The binder covers a surface formed by two helices of the target and the loop between them. Leucines, a valine and a tyrosine make up its largely nonpolar middle, with charged and polar side chains around them. The target is a three-helix bundle dimerization domain-containing protein from Arthrobacter, and the binder is an 84-residue minibinder.

Target sequence: MTGEDEARALVAVINNLSERFPEMPRPDIESVVAEEHGNLNGGPVRDYVPLLVEHAAKKRLTKLAAEVRVSGGLSSVLARKQPAVDNP

Starting binder: SNEEKKREIKRYLRYLKRKIKKYPPSESFMIQFEKYVDFIEDVIKELEEVGGDSPEIAKKLSLLLGALKKLKKIVDENEKKAKQ

Predicted starting complex, target first:
């Protein structure tokens, strides 16, 4: 898989996630996808990176969507450092 | 069937975990491997909850099997180098 093919697949991931989470601003979805993609830099198997990214991003967006509803529509939940690595 | 795919995935995971313990791979491999394990566990949980031969679950299992086969090739090469 080339870097261009991988980037194209990630655009498709973002589009799919935008359809699944219509209440989430696209820039927030893009940020989550970029973070998950960055976590896999250097990985030896590239063909399935978009699959891993989509799954991980979906889990995070499910939690973020719930937080946005509870927070009464607070914008920029992602403007603060995300507790993605804070696993209680 | 999804149950057959699940059994095959578990066989690949047992093999991979055994070889990883004996011949530890790179940190970047381990990061990626753990992500596959997490995804596999979520899909198996989904299969147990839904049951039957869901096409969406079948697609995920088939893709994960493909990924595990590629990881096996890397693990086998790592073992080969360690024995040289």
């Amino acid at each position: 898989m080339t870097g261009e093919d991988e980037a194209r697949a990630l655009v498709a991931v973002i589009n799919n996630l935008s359809e699944r989470f219509p209440e989430m601003p696209r820039p927030d979805i893009e940020s989550v996808v970029a973070e998950e993609h960055g976590n896999l830099n250097g990985g030896p198997v590239r063909d399935y990176v978009p699959l891993l990214v989509e799954h991980a991003a979906k889990k995070r967006l499910t939690k973020l969507a719930a937080e946005v509803r509870v927070s009464g529509g607070l914008s920029s939940v992602l403007a603060r450092k995300q507790p993605a690595v804070d696993n209680p | 069937s999804n149950e057959e795919k699940k059994r095959e995935i578990k066989r690949y995971l047992r093999y991979l975990k055994r070889k990883i313990k004996k011949y530890p791979p790179s940190e970047s491999f381990m990061i990626q491997f753990e992500k596959y394990v997490d995804f596999i566990e979520d899909v198996i949980k989904e299969l147990e909850e839904v049951g039957g031969d869901s096409p969406e679950i079948a697609k995920k299992l088939s893709l994960l099997l493909g990924a595990l086969k590629k990881l096996k090739k890397i693990v086998d090469e790592n073992e080969k180098k360690a024995k040289q």

All structures and binding effects here are computed, not measured.

In the starting design, binder helix 2 runs from the target's loop, where S28, F29 and Q32 meet target residues G42 to V45, to a salt bridge between binder D42 and target K59. Along the way, binder K35, Y36 and F39 cover the target's L40, L51 and L52. Binder helix 3 sets L63, A67 and K70 around target Y48. Each variant makes one change to the running best, initially this design.

## Variant 1: F29→K

The predicted affinity with F29→K trails that of the running best. On binder helix 2, F29 rests against target P44, while lysine finds no lasting partner. Aromatic rings pair well with proline, so losing that pairing probably matters. Binder S28 also loses its hydrogen bond to the backbone of target G42. F29 stays.

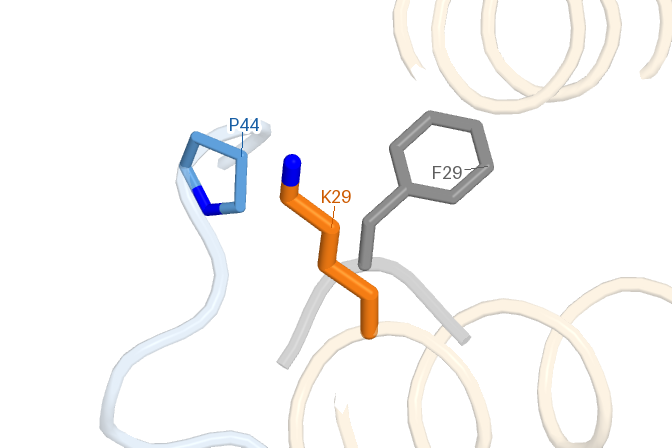
F29→K beside target P44, with the old side chain in gray, the new one in orange and the target in blue. The close-ups each come from a single predicted structure, whose polar contacts are dashed; a bond that most other predictions lack is treated as absent in the text.

## Variant 2: A67→G

The A67→G form is predicted to perform better than the running best. On binder helix 3, alanine presses against target Y48, whereas glycine only grazes it. Binder Y36 also leaves that tyrosine, and binder K70 settles against target D47. Removing the methyl group may give the tyrosine ring room, outweighing glycine's usual cost to a helix. The change is carried forward.

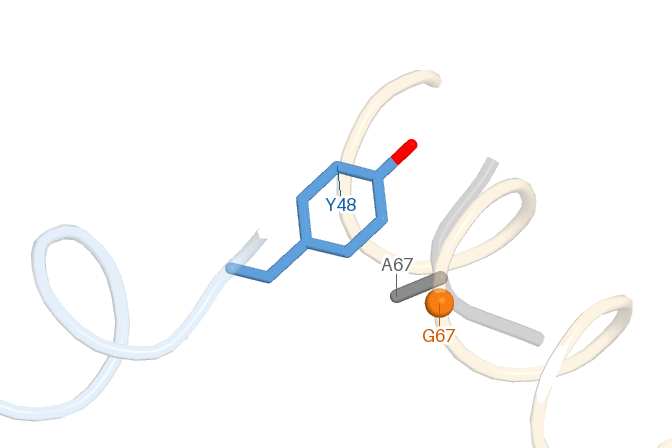
A67→G beside target Y48.

## Variant 3: F39→Y

With F39→Y, modelled binding is diminished. Tyrosine keeps this helix 2 position against target L51 and H55 and adds L52. However, binder L63 parts from target L51, and binder S28 loses its hydrogen bond to the loop. Accommodating the hydroxyl may disturb the fit elsewhere. F39 stays.

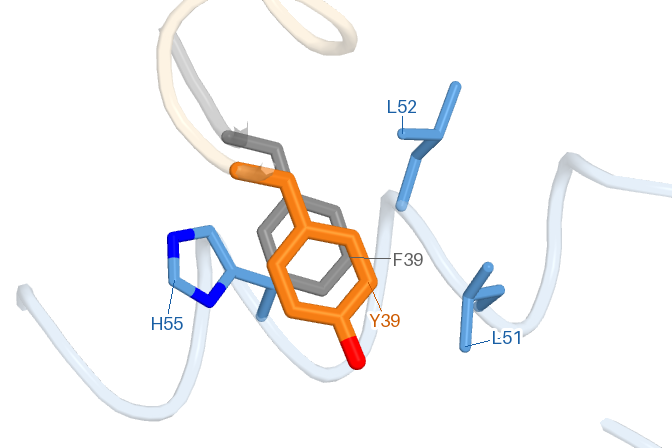
F39→Y with target L51, L52 and H55.

## Variant 4: L71→V

The L71→V variant shows far poorer predicted binding. From binder helix 3, leucine reaches target V45, which the shorter valine hardly meets. Valine is also less suited to helices, so both reach and helix stability may suffer. The change is dropped.

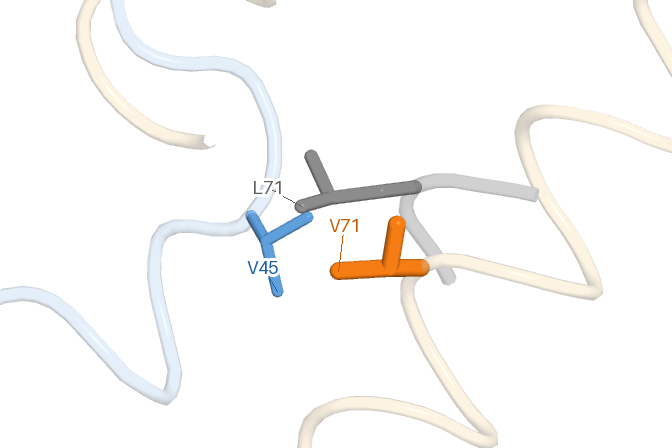
L71→V beside target V45.

## Variant 5: K35→N

When K35→N is applied, binding is expected to weaken. The lysine on binder helix 2 forms a salt bridge with target E36 and lies against target L40. Asparagine touches target L40 and L52 but, being short and neutral, gives up the bridge, which is the likely cost. The running best stands.

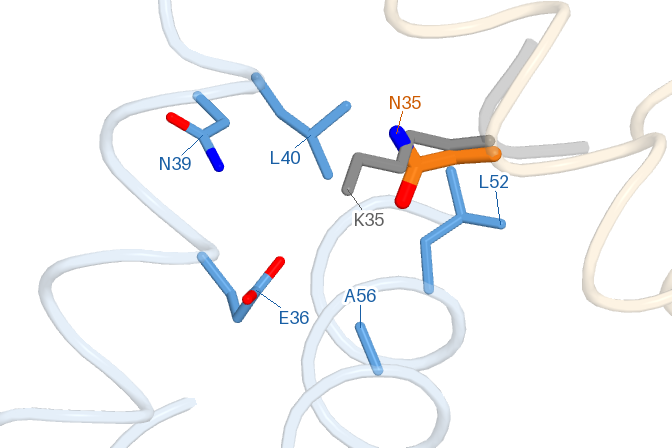
K35→N with target E36, L40 and L52.

## Variant 6: F39→R

For F39→R, the prediction is weaker binding than the running best. Arginine leaves target L51 and H55 for L52 and a salt bridge with target E36. The whole binder shifts, and its S28 comes away from target G42. A new charge pair apparently cannot repay the lost packing, and the change is discarded.

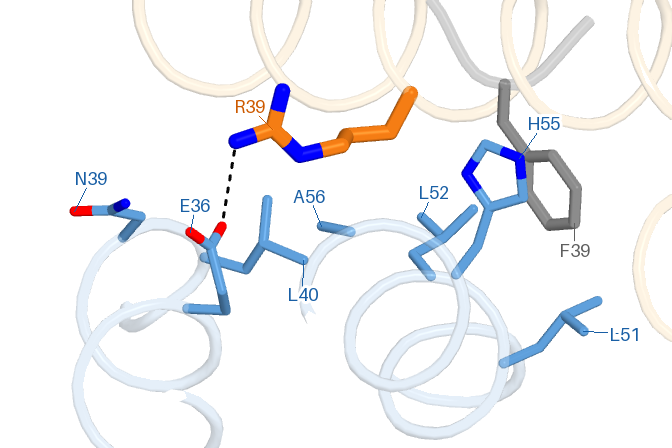
F39→R with target E36, L51, L52 and H55.

## Variant 7: L63→R

The computed affinity with L63→R falls far below that of the running best. Leucine on binder helix 3 touches both Y48 and L51 of the target, while arginine keeps only L51. Its broad, charged tip may fit poorly between these two side chains. L63 stays.

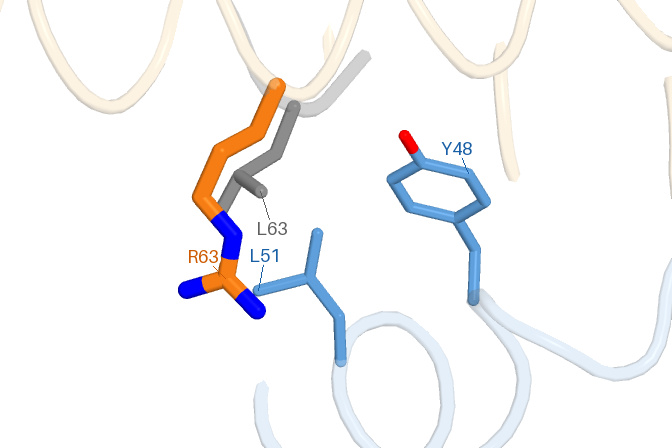
L63→R with target Y48 and L51.

## Variant 8: G66→I

In the model, the G66→I form performs far worse than the running best. Glycine on binder helix 3 only brushes target Y48. Isoleucine lies directly against that ring, while binder L63 stops packing on it and binder K70 eases away from target D47. The added bulk may crowd the tyrosine, so a new contact need not be a gain. G66 stays.

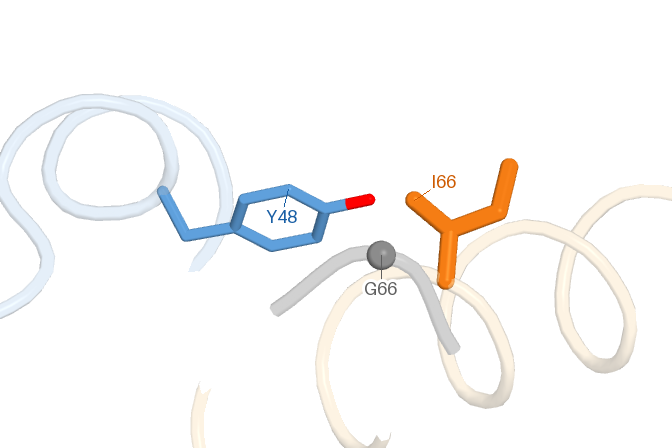
G66→I beside target Y48.

## Variant 9: I31→E

With I31→E, predicted binding is reduced. This helix 2 position lies at the interface edge, where isoleucine skims target N39 and glutamate skims N39 and L40. Binder K70 loses its packing against target D47, but the contacts offer no clear explanation. I31 is retained.

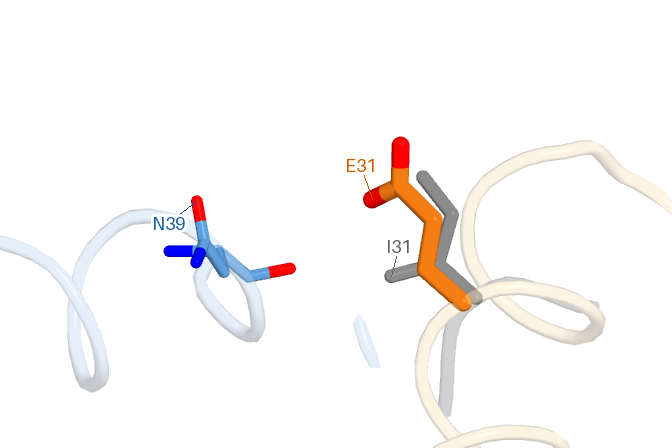
I31→E beside target N39.

## Variant 10: F39→H

The F39→H variant shows much poorer computed binding. Histidine touches target L40 and L52 in place of L51 and H55, and binder S28 loses its hydrogen bond to the loop. The smaller, more polar ring seems unable to hold phenylalanine's place. The change is dropped.

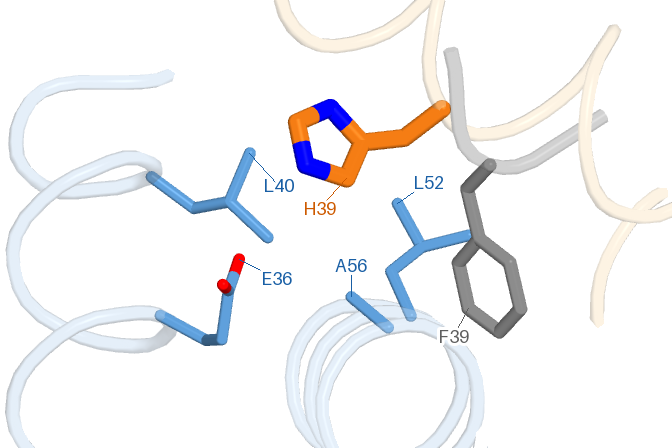
F39→H with target E36, L40, L52 and A56, the old binder overlaid on the new pose.

## Variant 11: Q32→E

When Q32→E is applied, binding is expected to strengthen. Like glutamine, glutamate on binder helix 2 lies against target L40, G43 and V45 and hydrogen-bonds to the V45 backbone. It also reaches target P44. A carboxylate is a strong acceptor for a backbone NH, which may secure the loop more firmly. The change joins G67 in the running best.

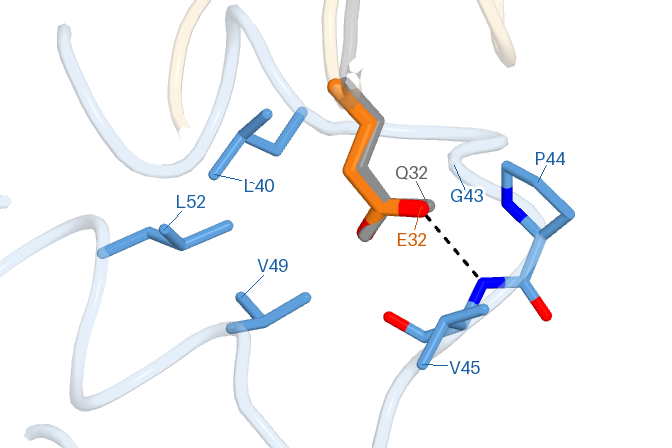
Q32→E with target L40, G43, P44 and V45.

## Variant 12: F39→L

For F39→L, binding is predicted to weaken relative to the running best. Leucine keeps contact with target H55 but loses target L51. It is suitably nonpolar, yet in this setting it appears too small to span both. F39 stays.

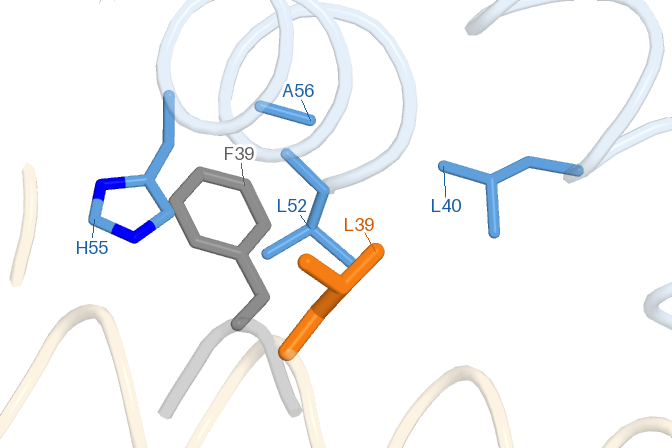
F39→L with target L40, L52, H55 and A56, the old binder overlaid on the new pose.

## Variant 13: K35→Y

The predicted affinity conferred by K35→Y exceeds that of the running best. Lysine here offers a salt bridge to target E36 and contact with target L52. Tyrosine hydrogen-bonds to the target's E36 and N39 and nestles against its N39, L40, L52 and A56. Unlike the earlier asparagine, it seems large enough to cover the nonpolar patch while reaching the polar rim. The change is carried forward.

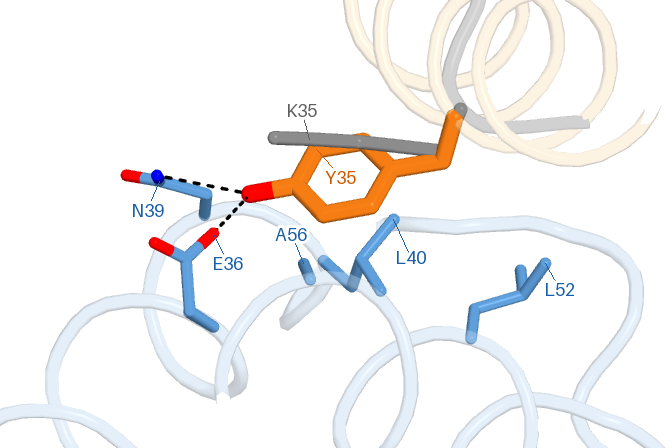
K35→Y with target E36, N39, L40, L52 and A56.

## Variant 14: L63→K

The L63→K form is modelled to perform on a par with the running best. Lysine preserves contact with both Y48 and L51 of the target, presumably through its hydrocarbon stem. Charge alone is therefore unlikely to explain the arginine result, although that variant has a different background. With no gain, L63 stays.

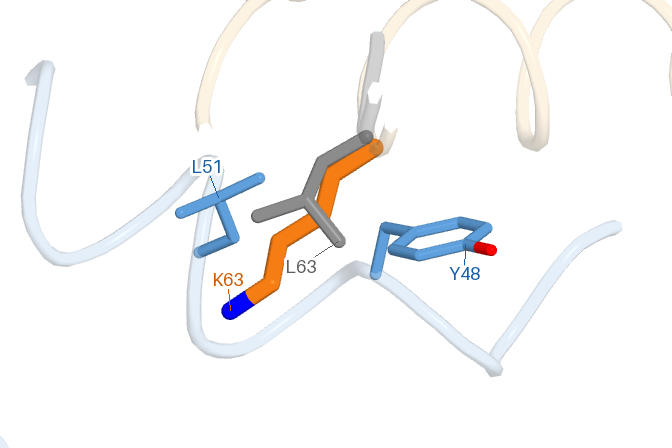
L63→K with target Y48 and L51.

## Variant 15: K60→R

With K60→R, computed binding is essentially preserved. Lysine on binder helix 3 sits near the similarly charged target K58, whereas arginine makes no persistent contact. Any repulsion relieved is probably small, and K60 is retained.

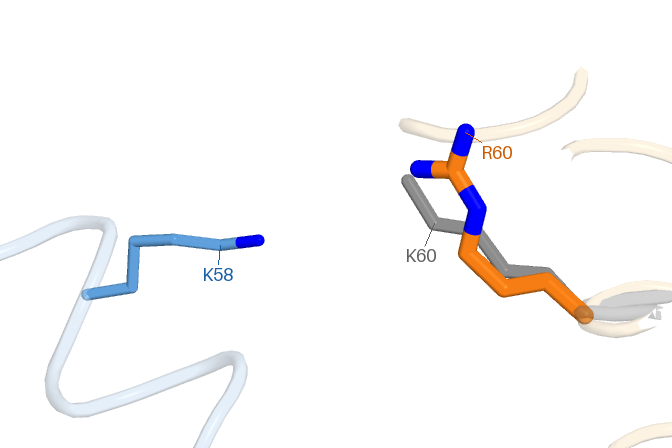
K60→R beside target K58.

## Variant 16: Y36→E

The Y36→E variant shows far poorer predicted binding. Tyrosine on binder helix 2 covers target L52, while glutamate instead touches and hydrogen-bonds to target Y48. The binder shifts, and its E32 loses contact with target L40 and P44. Replacing a large ring with a charge probably suits this nonpolar middle badly. Y36 stays.

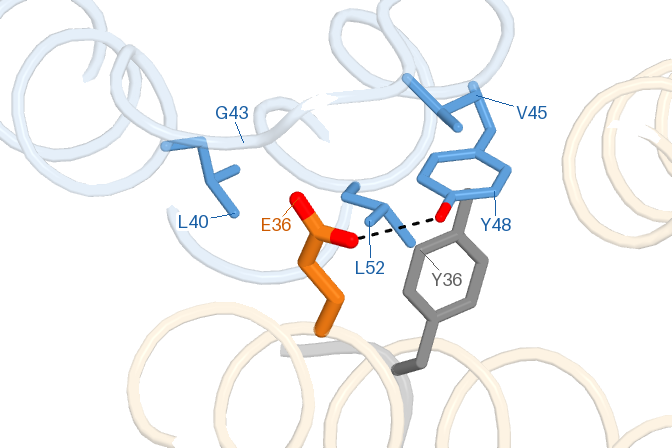
Y36→E with target L40, V45, Y48 and L52.

## Variant 17: F39→L

When F39→L is applied to the running best that now carries Y35, binding is expected to remain about the same. This time leucine touches both L51 and H55 of the target, as phenylalanine does. Binder Y35, one helical turn away, may help seat the smaller residue, suggesting that a change's effect depends on its neighbours. F39 is retained.

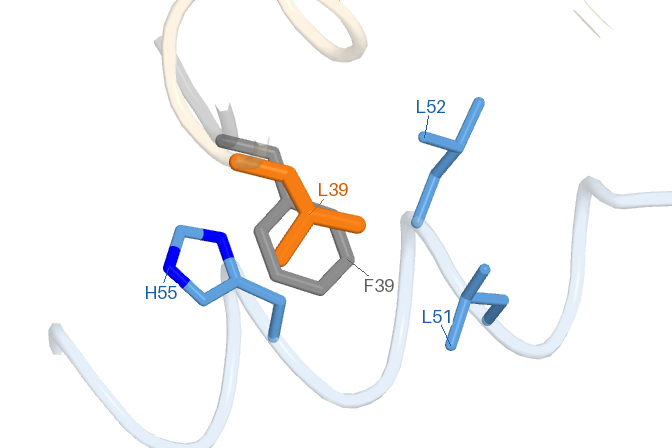
F39→L with target L51, L52 and H55.

## The resulting design

The best design overall combines Q32→E, K35→Y and A67→G. It is predicted to bind far better than the starting design, and its interface is modelled with confidence.

Final binder: SNEEKKREIKRYLRYLKRKIKKYPPSESFMIEFEYYVDFIEDVIKELEEVGGDSPEIAKKLSLLLGGLKKLKKIVDENEKKAKQ

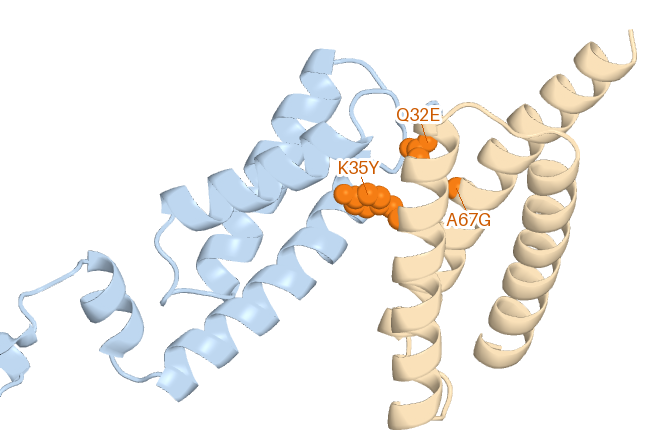
The final complex, with the target in pale blue, the binder in pale orange and the changes Q32→E, K35→Y and A67→G as orange spheres.

## What this target wants

On binder helix 2, the predictions favor an aromatic ring at 29 against target P44, glutamate at 32 bonding to the target's loop backbone, and tyrosine at 35 joining nonpolar packing to hydrogen bonds. They also favor tyrosine at binder position 36 over target L52, and a nonpolar side chain at 39 spanning target L51 and H55. Phenylalanine serves there, and leucine matches it only alongside binder Y35.

On binder helix 3, they favor room for target Y48, with glycine at 66 and 67. Binder position 63 does best touching both Y48 and L51 of the target, as leucine and lysine do, and position 71 benefits from leucine's reach to target V45. Salt bridges from binder D42 to target K59 and from binder K70 to target D47 appear in both the starting and final designs, though no variant tests them directly.

The predictions argue against bulk at binder position 66, shortening at 71, arginine at 63 and asparagine at 35. They also disfavor the charges tried at 29, 31 and 36 and more polar residues at 39, even when these bring a new hydrogen bond or salt bridge.